The target is the phage gp6-like head-tail connector protein.

Target sequence: MATTADQVLSDIKSYLHITWQDENTDKNLTGFINRGMARLQKTAGASLDFTVEDLPRELLFDYVRYANSQALEMFEKNFESELVSLHIEYQANSVDNSGGETTP

Starting minibinder sequence: SRAMRRALRKVVRLMKRLSPDDPKFKREFKDILREFLEEVKDEEVIKATLKIIQKGFGSPDNKYFKVFIEVIKELLKEGGGKEALKEILREN

The two are predicted to dock like this:
């Protein structure tokens, strides 16, 4: 099932220490969240569940933190190892699931 | 394949523990791949596994990628004859 931005927005606002309600802030963060989820799922080559306390969620939160600080170019550099791990781990899971271990 | 998944997960766990600059990383990475190559005879499974790792490490400038290529060269000298290893080197 695909994670939606509104499933993580409140937690991301807490992570960023955003305590106020502002329509424009929510719209901006939602845009960053959607871009982050797309970017990370492209790396994984699979759908990711960003509601589980695991690497995809950690990377999404930091993606949004870097995007919100106008430093997104540094995200790729600073999280290179984690992005490699994400790719390898989720490709391994995807092959097993689609390549013939589970369903059929 | 279960062997493929197992090898890939071992690589991920290794990356979480050791820097690619650490000599132990190269040694343990080589051990993971050697064990995998001894277990699996299907060249297409071997090739698929190595391609996933290669794609994850990205480009020749990546330190993990450099270690990967060194390990492939060494394993080819030790075990000989694996076409998947030769193909990875041909592409790089």

All structures and binding effects described here are computed predictions, not measurements.

## Candidate 1

The starting design, which is the current lead, has no reliably placed complex, so its contacts are unknown. Mutating R to N at position 2, in the binder's first helix, is expected to leave binding as is. The placement remains uncertain, and the mutation is not kept.

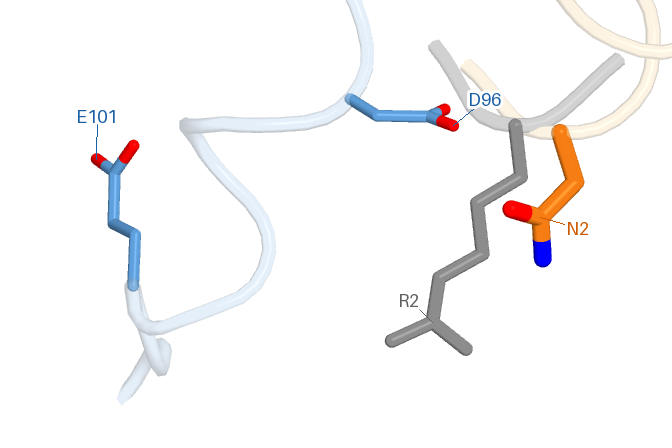
R to N at position 2, with the old side chain gray, the new one orange and target residues D96 and E101 blue. In every panel, a dashed line is a polar contact in that particular model; a bond that most other predictions lack is treated as absent in the text.

## Candidate 2

If we introduce R to L at position 5 in helix 1 and K to V at position 55 in helix 3, what we see is steady predicted binding. Trading these positive charges for hydrophobic groups does not settle the complex, and the lead stands.

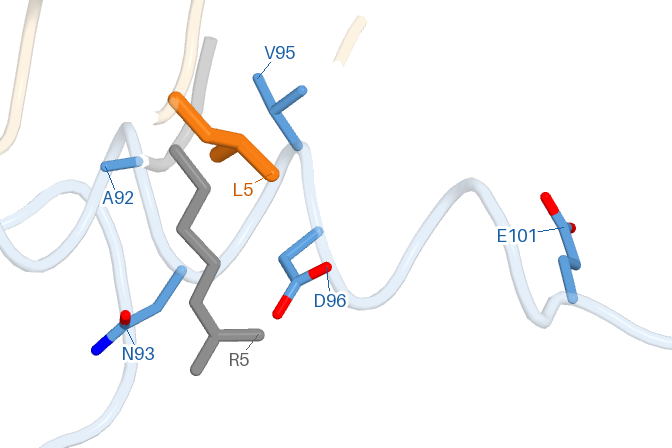
R to L at position 5, with target A92, N93 and D96.

## Candidate 3

Introduced into the current lead, R to N at position 2 and I to L at position 52 produce a predicted loss in binding and are dropped. No dependable contacts explain it, but the first mutation is neutral alone, which implicates the change in helix 3.

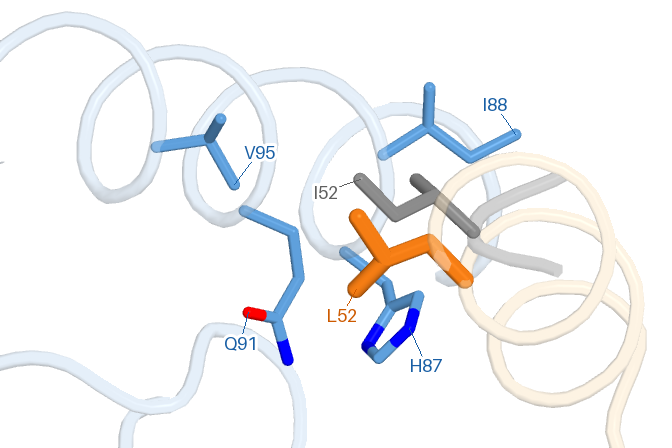
I to L at position 52, with target H87, I88 and Q91.

## Candidate 4

When it comes to R to D at position 2, modelled binding stays where it was. Even a charge reversal here makes little difference to this poorly placed binder, and the lead is unchanged.

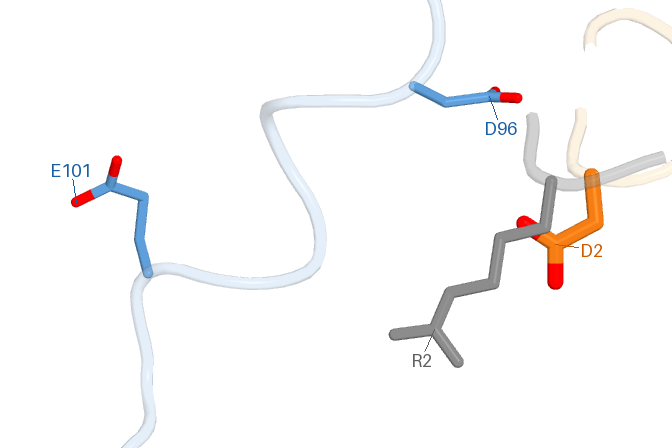
R to D at position 2, with target D96 and E101.

## Candidate 5

Together, I to S at position 52 and N to K at position 62, in a binder loop, are expected to weaken binding. Neither is kept. Losing hydrophobic bulk at 52 may matter, but there is no trustworthy geometry to separate the effects.

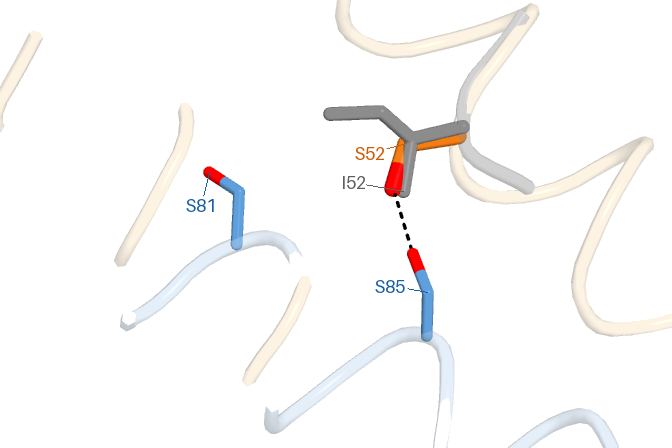
I to S at position 52, with the old binder laid onto the new pose and target S81 and S85 drawn.

## Candidate 6

If we introduce R to M at position 5 and F to M at position 57, in helix 3, the prediction is looser binding. The complex is too uncertain to show why, and both mutations are set aside.

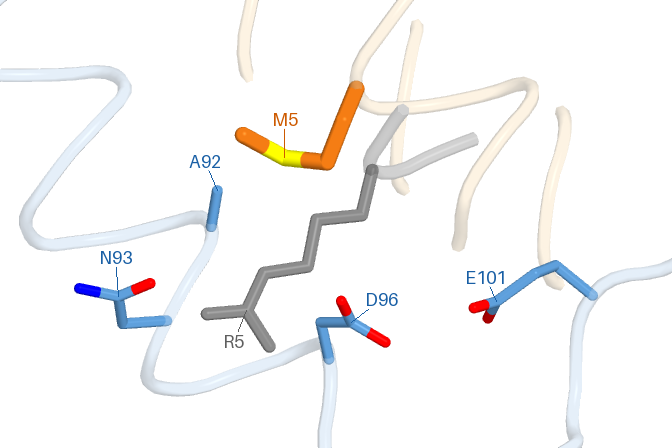
R to M at position 5, with target A92, N93 and D96.

## Candidate 7

Placed in the current lead, R to H at position 2 and K to T at position 55 produce no net change in computed binding. The binder still finds no definite seat, and the lead stays.

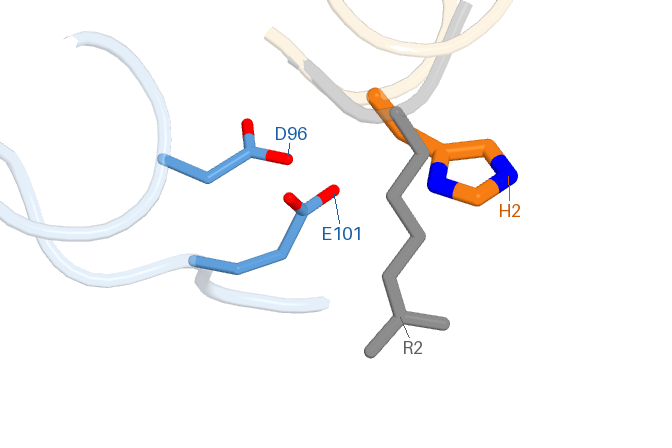
R to H at position 2, with target D96 and E101.

## Candidate 8

As for K to E at position 16, in helix 1, predicted binding stays level. With the complex unresolved, this says little about which charge the position prefers. K16 remains in the lead.

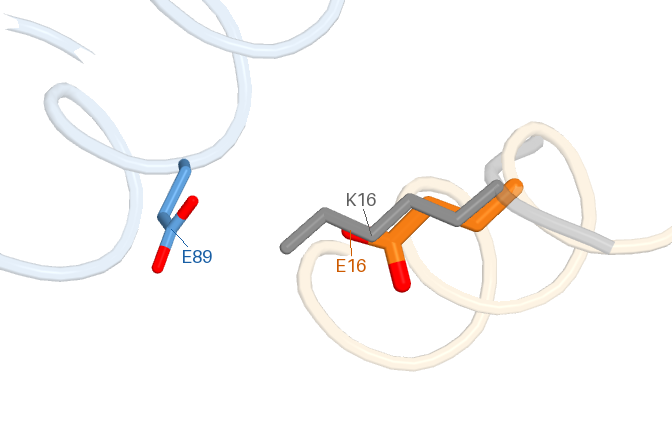
K to E at position 16, with target E89.

## Candidate 9

Mutating S to N at position 1 and R to K at position 5 is expected to leave binding as is. Both changes preserve charge, no reliable interface emerges, and the pair is not adopted.

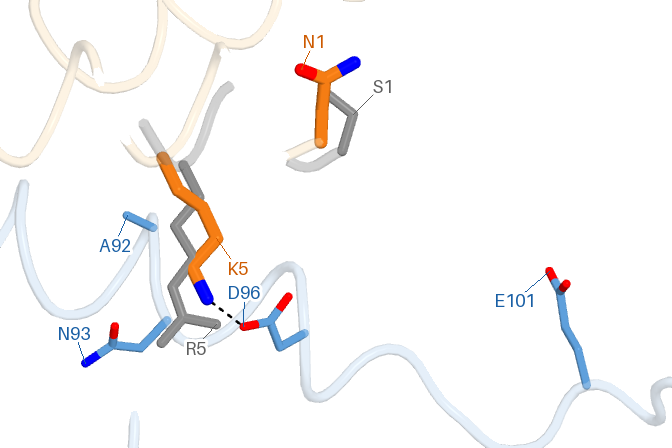
S to N at position 1 and R to K at position 5, with target A92, N93, D96 and E101.

## Candidate 10

If we introduce I to N at position 52 and G to A at position 56, both in helix 3, we see looser modelled binding, so the lead holds. Contacts remain unknown. Every candidate replacing I52 has so far fared worse, suggesting that its shape matters, although each carries a second mutation.

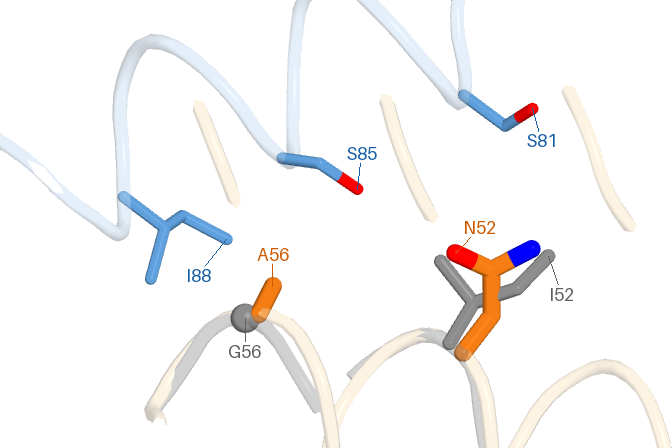
I to N at position 52 and G to A at position 56, with the old binder laid onto the new pose and target S81, S85 and I88 drawn.

## Candidate 11

This candidate combines R to K at position 5 with M to I at position 15, both helix 1 sites without established contacts. Introduced into the current lead, they produce a predicted gain in binding and are carried forward.

The complex now has a credible geometry. Binder K5 lies against target D96 and forms a salt bridge with it, while I15 grazes target S81, V84, S85 and I88. Isoleucine, less flexible than methionine, may help seat the helix. The neutral result with K5 in candidate 9 points toward I15, but neither mutation is tested alone.

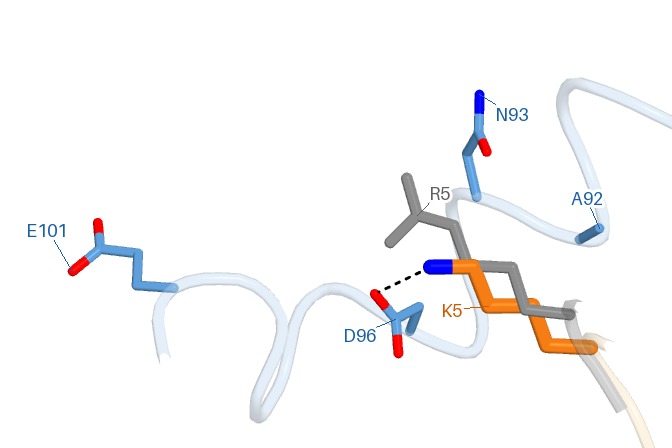
R to K at position 5, with target A92, N93 and D96.

## Candidate 12

Binder M4 rests on target V95, and F57 on target V84. When it comes to M to I at position 4 with F to M at position 57, computed binding stays where it was, as does the lead.

Both replacements only brush those valines, while binder N62 gains packing against target E80, perhaps compensating. M57 also appears in the weaker candidate 6, but with a different partner and background.

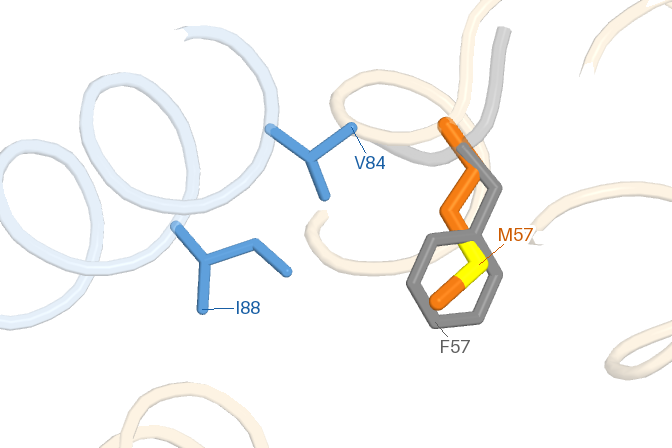
F to M at position 57, with target V84 and I88.

## Candidate 13

Binder I52 sits against target Q91 and makes a backbone hydrogen bond to target H87. Mutating I to K at position 52 is expected to weaken binding, and is rejected.

The binder loses its defined placement. Lysine retains the same backbone groups, so the likely cause is side-chain fit. The earlier losses involving leucine, serine and asparagine agree with a need for both hydrophobicity and isoleucine's particular branching.

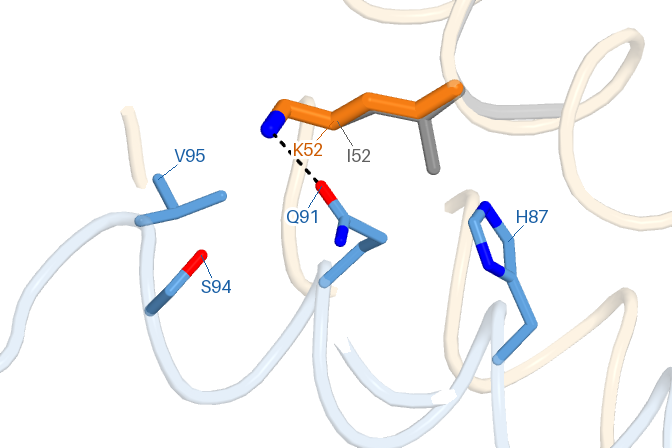
I to K at position 52, with target H87, Q91 and V95.

## Candidate 14

Binder K16 forms a salt bridge with target E89. If we introduce K to L at position 16, what we see is looser predicted binding, so lysine stays.

The complex becomes uncertain, plausibly because leucine cannot pair with the carboxylate. Glutamate may have been tolerated in candidate 8 because that lead had no settled salt bridge to lose.

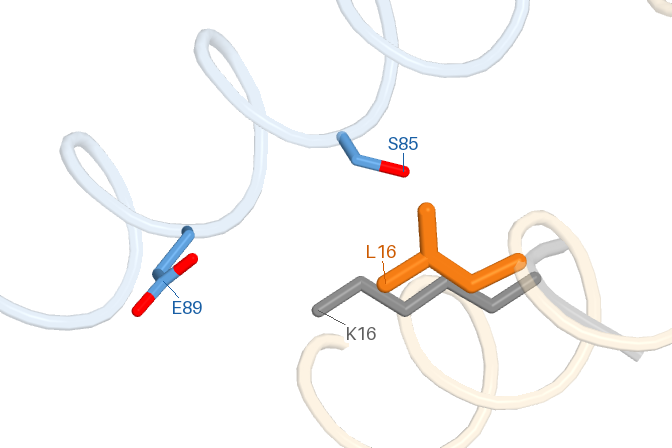
K to L at position 16, with target S85 and E89.

## Candidate 15

Binder R9, in helix 1, hydrogen-bonds to target N93. Introduced into the current lead, R to L at position 9 produces a large gain in predicted binding, and this candidate takes the lead.

L9 nestles against target A92, and binder K5 now reaches that alanine too. Alanine's small methyl group lets a neighbouring helix approach closely, and covering it with leucine is probably worth more than a flexible arginine's hydrogen bond, for which water competes.

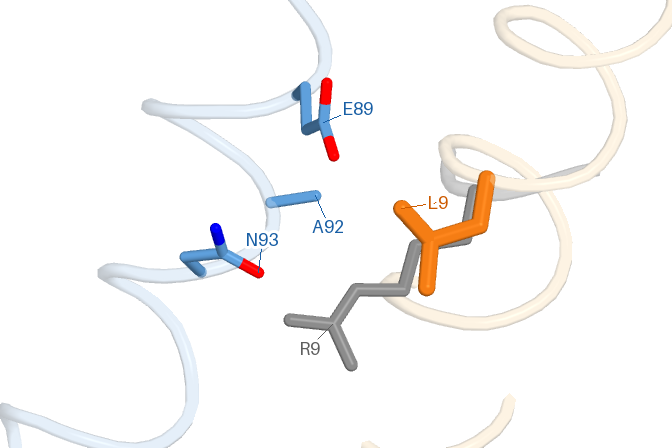
R to L at position 9, with target E89, A92 and N93.

## Candidate 16

Binder K41 lies in a loop and makes no lasting contact with the target. With K to D at position 41, modelled binding stays where it was, and the mutation is left out.

D41 is equally detached, which probably explains the indifference. Binder E39 comes near the similarly charged target E101 without an evident net cost.

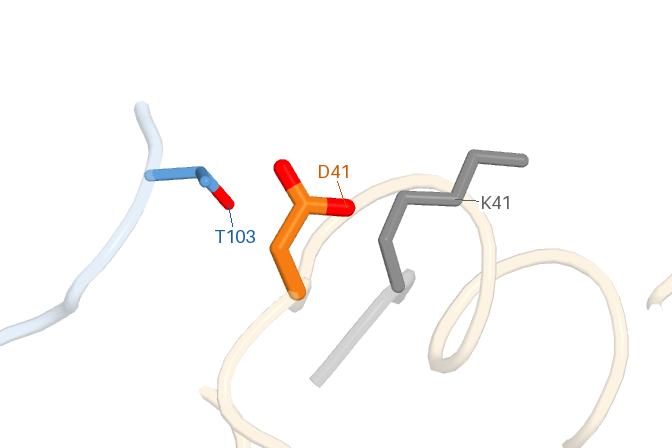
K to D at position 41, with target T103.

## Candidate 17

Binder R2 just skims target T102, while L8 presses against target I88 and A92. Mutating R to L at position 2 and L to E at position 8 is expected to weaken binding greatly. Both are discarded.

No dependable arrangement survives. Burying a carboxylate against hydrophobic side chains is costly, and position 2 tolerates several substitutions in the starting design, so E8 is the likelier cause, though it is not isolated.

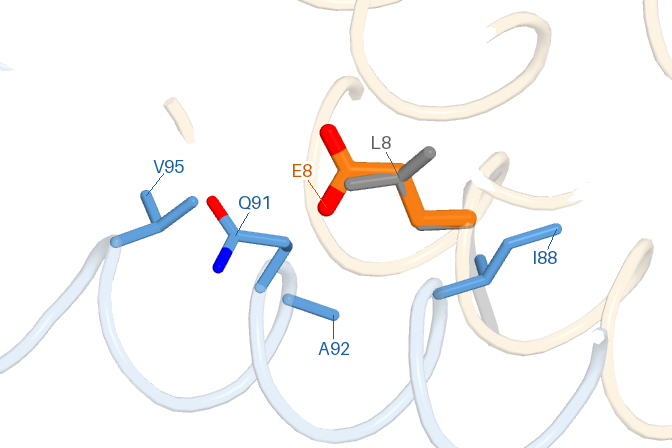
L to E at position 8, with the variant laid onto the earlier design's pose and target I88, Q91, A92 and V95 drawn.

## Candidate 18

Binder N62 hydrogen-bonds to target E80, while F65, in helix 4, has no persistent target contact. If we introduce N to S at position 62 and F to Y at position 65, we see tighter predicted binding, and both join the lead.

S62 keeps the bond to E80, Y65 stays off the target, and binder F57 gains contact with target I88. A shorter hydrogen-bond donor or altered packing within the binder could adjust the fit, but the contributions cannot be separated.

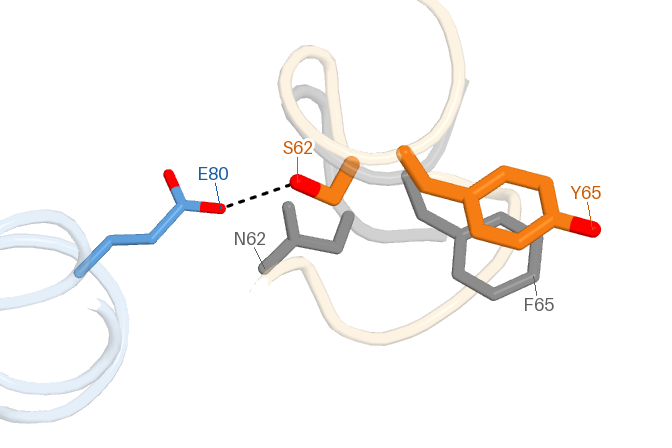
N to S at position 62 and F to Y at position 65, with target E80.

## The resulting design

Candidate 18 is the best overall and is predicted to bind far better than the start. It carries K5, L9, I15, S62 and Y65.

Final sequence: SRAMKRALLKVVRLIKRLSPDDPKFKREFKDILREFLEEVKDEEVIKATLKIIQKGFGSPDSKYYKVFIEVIKELLKEGGGKEALKEILREN

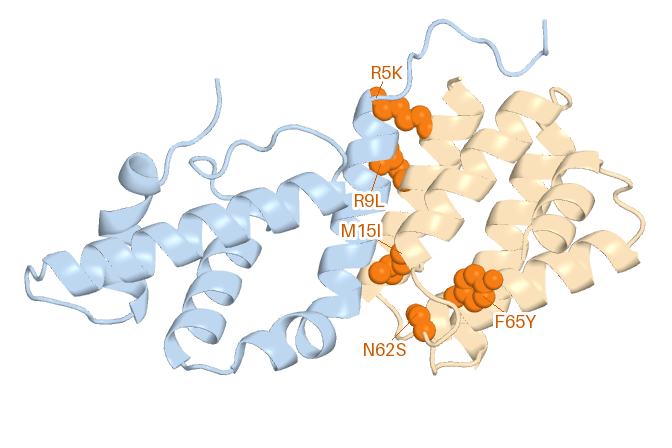
The whole final complex, with the target pale blue, the binder pale orange and side chains that differ from the start as orange spheres.

The predictions favor hydrophobic cover along the target's helical stripe of V84, I88 and A92, extending to V95. Binder helix 1 supplies most of it: L8 and L9 meet A92, L8 and V12 meet I88, I15 meets V84, and M4 and K5 meet V95. From elsewhere in the binder, aromatic F57 and Y64 close around V84, while branched I52 fits beside target H87 and Q91.

Around this core, they favor matched polar partners: a positive side chain at binder position 16 for target E89, and a hydrogen-bond donor at 62 for target E80. They argue against charge at position 8, arginine in place of leucine at 9, removing the positive charge at 16 and replacing I52. The substitutions tried alone at positions 2 and 41 offer no predicted benefit.